Biochemist: The target is limonene-1,2-epoxide hydrolase: MTNNKRTIQKYMEGFRETDREKIQSCLTDDVEWEIPGLFHSRGRAAFNNHIVDPGFAGNPIISVTRMTEENDVVIAEGTVLATREDGTSLPLAFCDVFELENGKIRRLTSYLMETGKPASCSGV

The starting nanobody, numbered sequentially along its chain, is: QVQLQESGGGLVQAGGSLRLSCAASGSISSIYEMGWYRQAPGKEREFVAAITSSGSTNYRDSVKGRFTISRDNAKNTVYLQMNSLKPEDTAVYYCAAHSIGPRAFSEYWGQGTQVTVSS

Structural biologist: The structures and outcomes here are all computed, so treat them as plausible predictions rather than measurements.

Biochemist: How does a nanobody mutant with G101H and F105V fare?

Structural biologist: It ranks lower than the start. In CDR3, G101 only grazes target W33, H50 and L112, while F105 rests against target L92, L112 and E114. The mutant has no reliable pose, so either added bulk at 101 or the lost ring at 105 could be responsible.

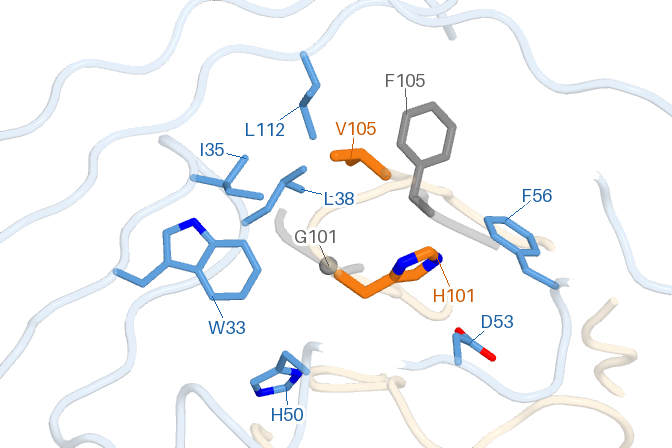
G101H and F105V near target W33, H50 and L112, with old side chains gray, new ones orange and target residues blue. Here and below, any dashes link polar atoms that lie close in one sampled model; only those that persist from model to model count as bonds in the text.

Biochemist: What about R103V, also in CDR3?

Structural biologist: That ranks lower too. R103 lies against target M12, F15, I62 and F94 and forms a salt bridge with D96. Valine is probably too short for this pocket and has no polar tip, though its placement is uncertain.

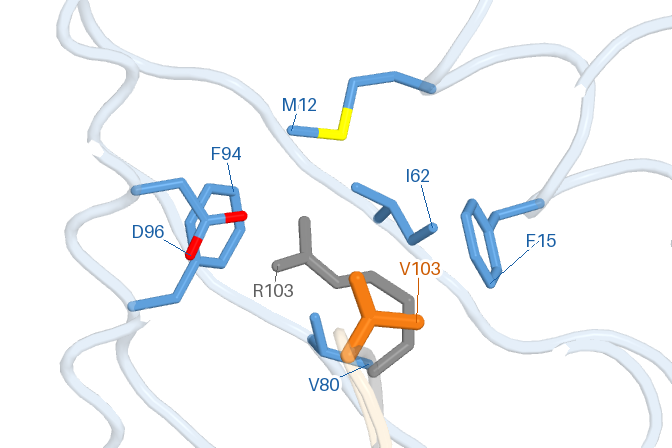
R103V among target M12, F15, I62, F94 and D96.

Biochemist: And F105R with Y108D?

Structural biologist: The pair ranks lower, so the start remains the best design so far. Y108, in CDR3, hydrogen-bonds to target D53 and the backbone of G55. No dependable pose emerges, but aspartate might repel D53, and arginine may poorly suit the target leucines that F105 covers.

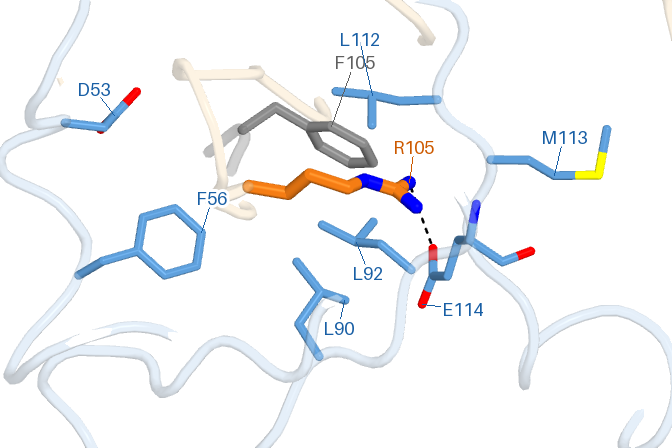
F105R beside target L92, L112 and E114.

Biochemist: What does T52R do in CDR2?

Structural biologist: It ranks higher and becomes the best design so far. Threonine has no consistent contact with the target, whereas arginine lies against target L38 and hydrogen-bonds to its backbone. The longer side chain seems to bridge a gap that threonine cannot.

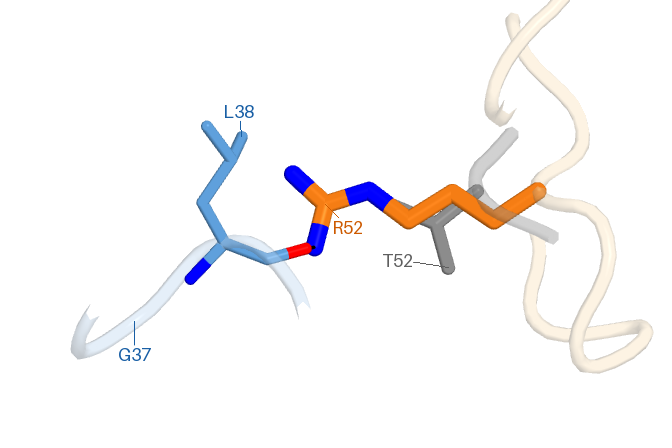
T52R with target G37 and L38.

Biochemist: With R52 in place, how does S106H compare?

Structural biologist: It ranks far lower. This CDR3 serine hydrogen-bonds to target D53. A histidine ring may not fit where the small hydroxyl does, but the prediction gives no clear arrangement to confirm that.

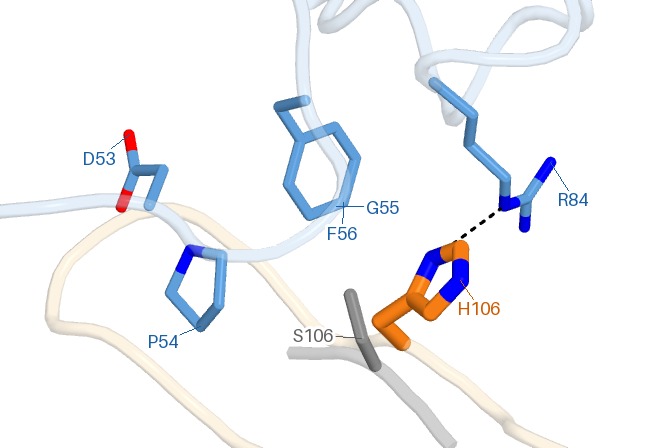
S106H near target D53, G55 and F56.

Biochemist: What happens with G101L alone?

Structural biologist: The mutant ranks far lower. Glycine makes only glancing contact with target W33, H50 and L112, yet with leucine the nanobody cannot be placed reliably. I infer that the loop needs glycine's small size or backbone freedom to sit as it does.

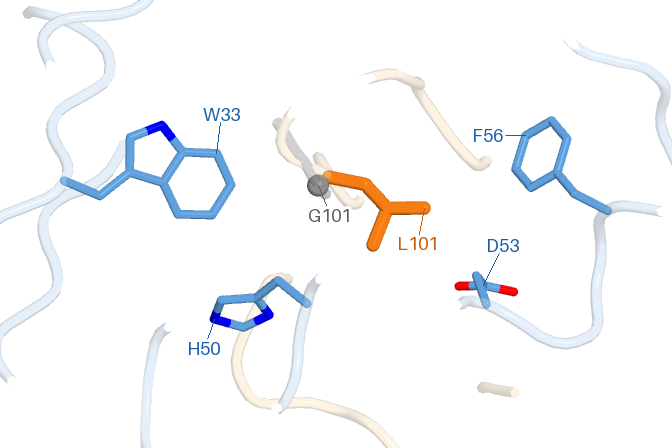
G101L with target W33, H50, D53 and F56.

Biochemist: How about R103Y?

Structural biologist: This ranks higher and is carried forward with T52R. Tyrosine keeps the contacts with target M12, F15, I62 and F94, adds Y11 and V80, and replaces the salt bridge to D96 with a hydrogen bond. Binder A104 also gains contact with target D53. An aromatic ring with a polar tip plausibly suits a mostly hydrophobic pocket containing an aspartate.

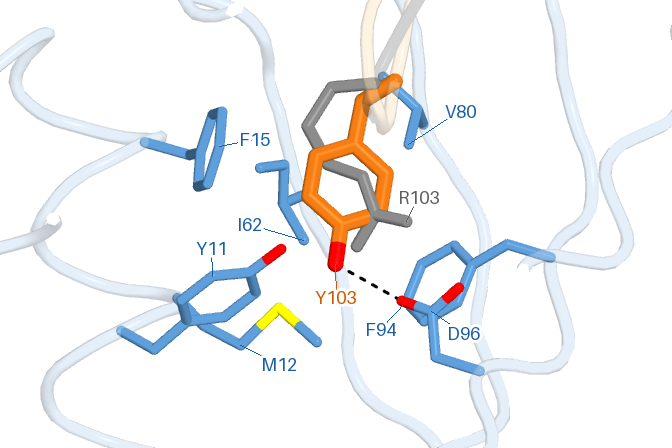
R103Y among target Y11, F15, V80, F94 and D96.

Biochemist: Suppose Y103K and A104H come together.

Structural biologist: Together they rank far lower. Lysine forms a salt bridge with target D96 but gives up Y11 and F94. Histidine keeps alanine's contacts with target D53 and F56 and adds a hydrogen bond to the H50 backbone, while framework V2 loses target P54. Removing the tyrosine ring may outweigh the new polar contacts, although the two mutations aren't separated.

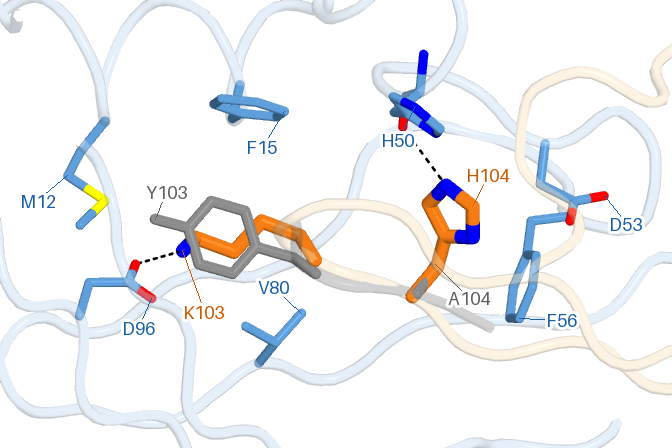
Y103K and A104H with target F15, H50, F56 and D96.

Biochemist: And Y103V by itself?

Structural biologist: It ranks far lower than the best design so far. As with the earlier valine here, there is no trustworthy pose. Hydrophobicity alone seems insufficient: the side chain probably has to extend through the pocket to target D96.

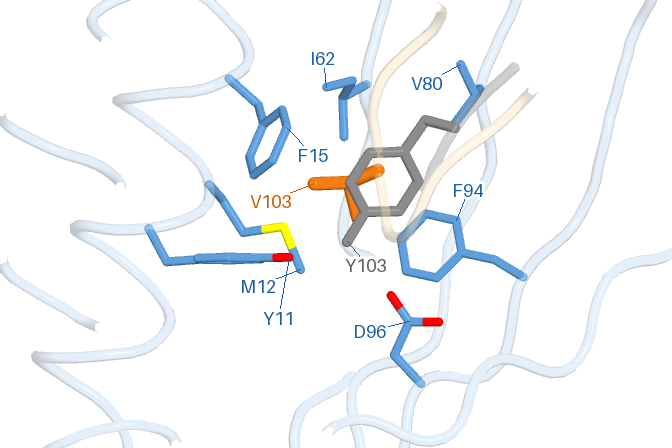
Y103V near target Y11, F15, F94 and D96.

Biochemist: Where does H98D with F105R land?

Structural biologist: Far lower in the ranking. H98, in CDR3, has no stable target contact, while F105 covers target L92 and L112. The mutant's position is unresolved. Putting a charge on those leucines may be costly, but aspartate could also disturb the loop itself.

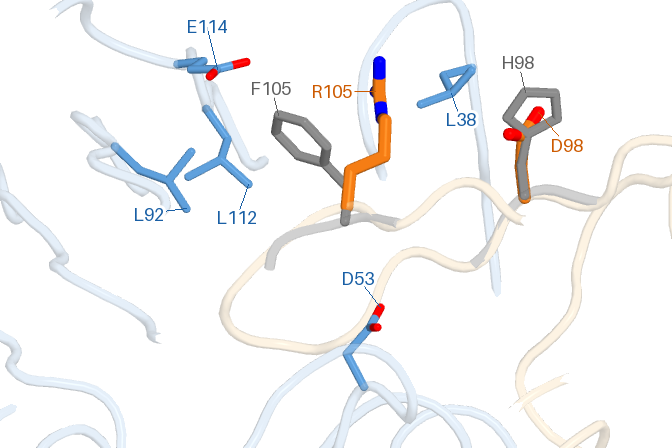
H98D and F105R, laid onto the earlier design's pose, with target L38, D53, L92 and L112.

Biochemist: How does P102F fare?

Structural biologist: It ranks far lower. This CDR3 proline nestles among target F15, W33, F47 and H50. Phenylalanine may be too large for that space, and it removes proline's backbone constraint; the mutant has no settled placement.

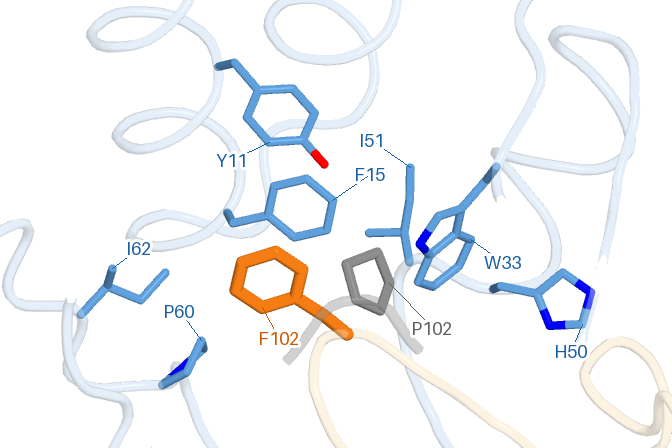
P102F among target F15, W33 and H50.

Biochemist: What about Y32N in CDR1 with S99T in CDR3?

Structural biologist: That combination also ranks far lower. Y32 sits against target L38 and F39, and S99 hydrogen-bonds to target D53. Without a reliable pose, I can only suggest that asparagine leaves the hydrophobic patch uncovered or that threonine's extra methyl crowds the hydrogen bond. This comparison cannot divide the cost between them.

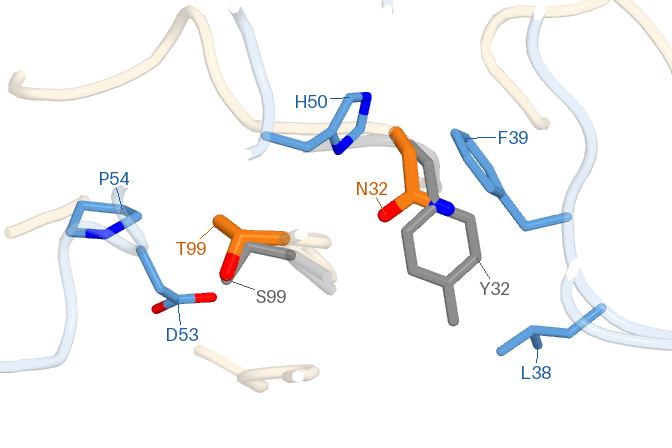
Y32N and S99T, laid onto the earlier design's pose, with target L38, F39 and D53.

Biochemist: What do I100R and G101Y do in CDR3?

Structural biologist: They rank far lower. I100 touches target W33, I35 and F39 and uses its backbone to hydrogen-bond to H50. Arginine keeps only I35 of these and adds L112. Y101 meets target H50, V52, D53 and P54, while binder S30 gains a hydrogen bond to H50 and binder F105 touches target E114. However, binder S99 loses its bond to D53, and binder V2 and P102 lose target P54 and F47, respectively. The larger residues seem to be accommodated at the expense of existing contacts.

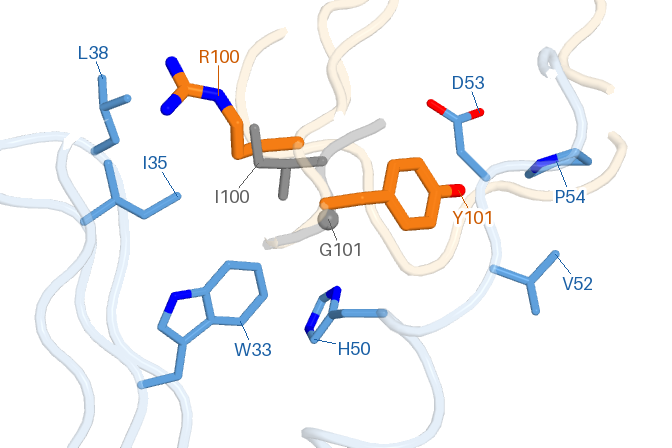
I100R and G101Y with target W33, I35, H50 and D53.

Biochemist: What does Y32R do on its own?

Structural biologist: It ranks far lower, so the best design so far still carries just T52R and R103Y. The tyrosine ring at 32 covers target L38 and F39, and a flexible, charged arginine is presumably a poor substitute there, though no clear pose emerges.

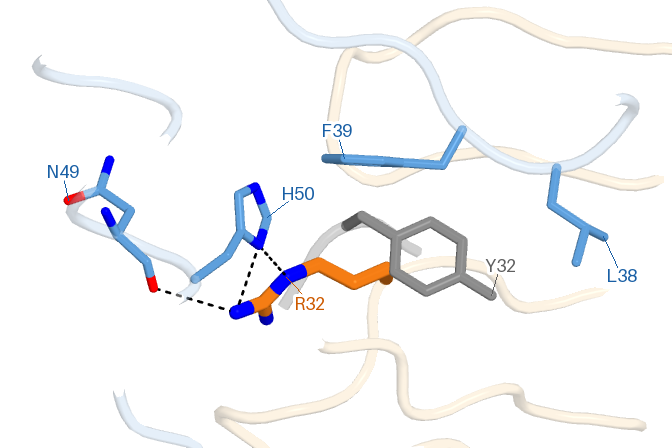
Y32R beside target L38 and F39.

Biochemist: How does S54D with A104Y compare?

Structural biologist: It ranks higher, and both mutations join the best design so far. Y104 keeps alanine's contacts with target D53 and F56, extends over H50 and V52, and hydrogen-bonds to the backbone of both. Target D53 gains a hydrogen bond from binder S30 and loses the one from S106, and binder V2 leaves target P54. Binder position 54, in CDR2, has no lasting contact before or after. The contacts point toward the tyrosine, but neither mutation appears alone, so the credit can't be assigned.

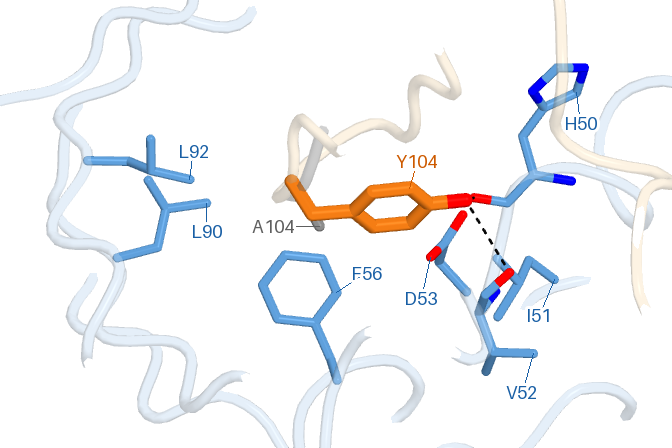
A104Y with target H50, V52, D53 and F56.

Biochemist: What about F105E with Y108N?

Structural biologist: This mutant ranks lower. Glutamate leaves target L92 and L112 and only brushes F56 and L90. Asparagine loses tyrosine's contacts with target D53 and G55, and binder S30 and S99 also lose their hydrogen bonds to D53. Both the hydrophobic patch and the polar network suffer, so either could explain the drop.

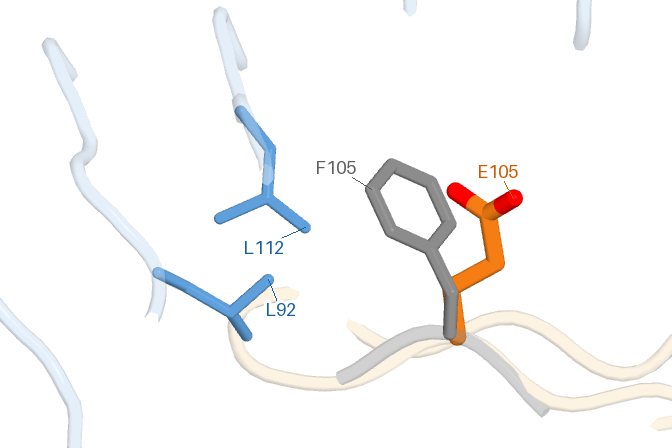
F105E with target L92 and L112.

Biochemist: And P102V?

Structural biologist: It ranks lower. Valine still touches target F15, W33 and F47 and forms a backbone-to-backbone hydrogen bond with H50. Binder Y104 gains target I51 and binder S106 regains its bond to D53, but binder S29 loses its bond to the target N49 backbone and Y103 loses target Y11. These mixed changes don't clearly explain the result; proline's rigidity may matter.

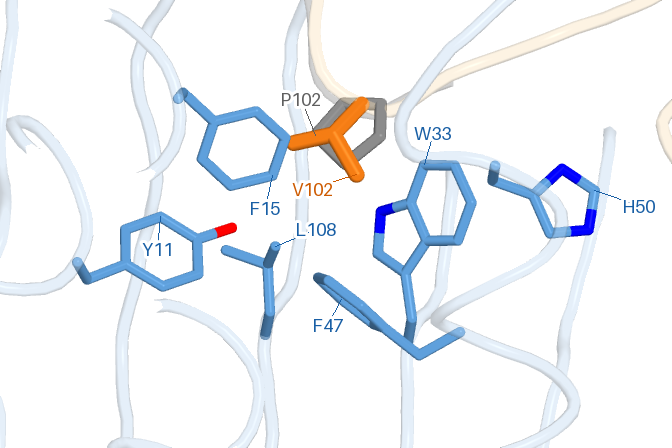
P102V among target F15, W33, F47 and H50.

Biochemist: Which design ranks highest overall?

Structural biologist: The one with T52R, S54D, R103Y and A104Y, which ranks far higher than the start and has a confidently predicted interface: QVQLQESGGGLVQAGGSLRLSCAASGSISSIYEMGWYRQAPGKEREFVAAIRSDGSTNYRDSVKGRFTISRDNAKNTVYLQMNSLKPEDTAVYYCAAHSIGPYYFSEYWGQGTQVTVSS

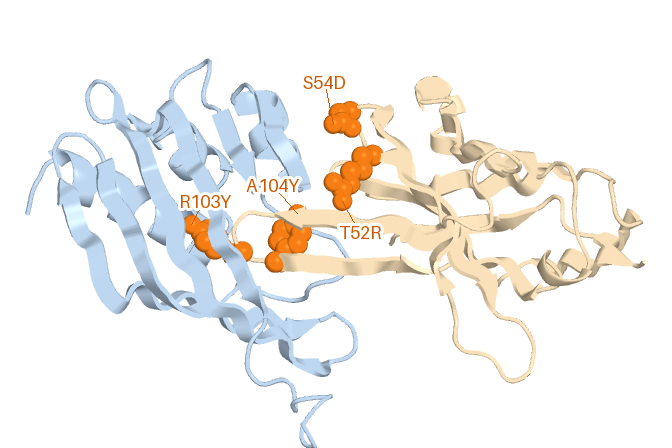
The whole complex, with the target pale blue, the binder pale orange and the side chains that differ from the start as orange spheres.

Biochemist: What does this target want from a binder?

Structural biologist: The predictions favor an interface carried by CDR3. At binder position 103, they prefer tyrosine, whose ring fills the hydrophobic pocket and whose hydroxyl can reach target D96. They favor hydrophobic I100, tiny G101 and compact, rigid P102 before it. After it, the best design has Y104 against the backbone of target H50 and V52, and F105 over target L92 and L112.

Around that core, they favor hydroxyl groups at binder 30, 99 and 108 for target D53, an aromatic ring at 32 for target L38 and F39, and a long hydrogen-bond donor at 52 for the backbone of target G37 and L38. They disfavor bulk at 101 or 106, replacing P102, valine at 103 and arginine at 32. Charge at 105 also looks unfavorable, although it appears only alongside other mutations.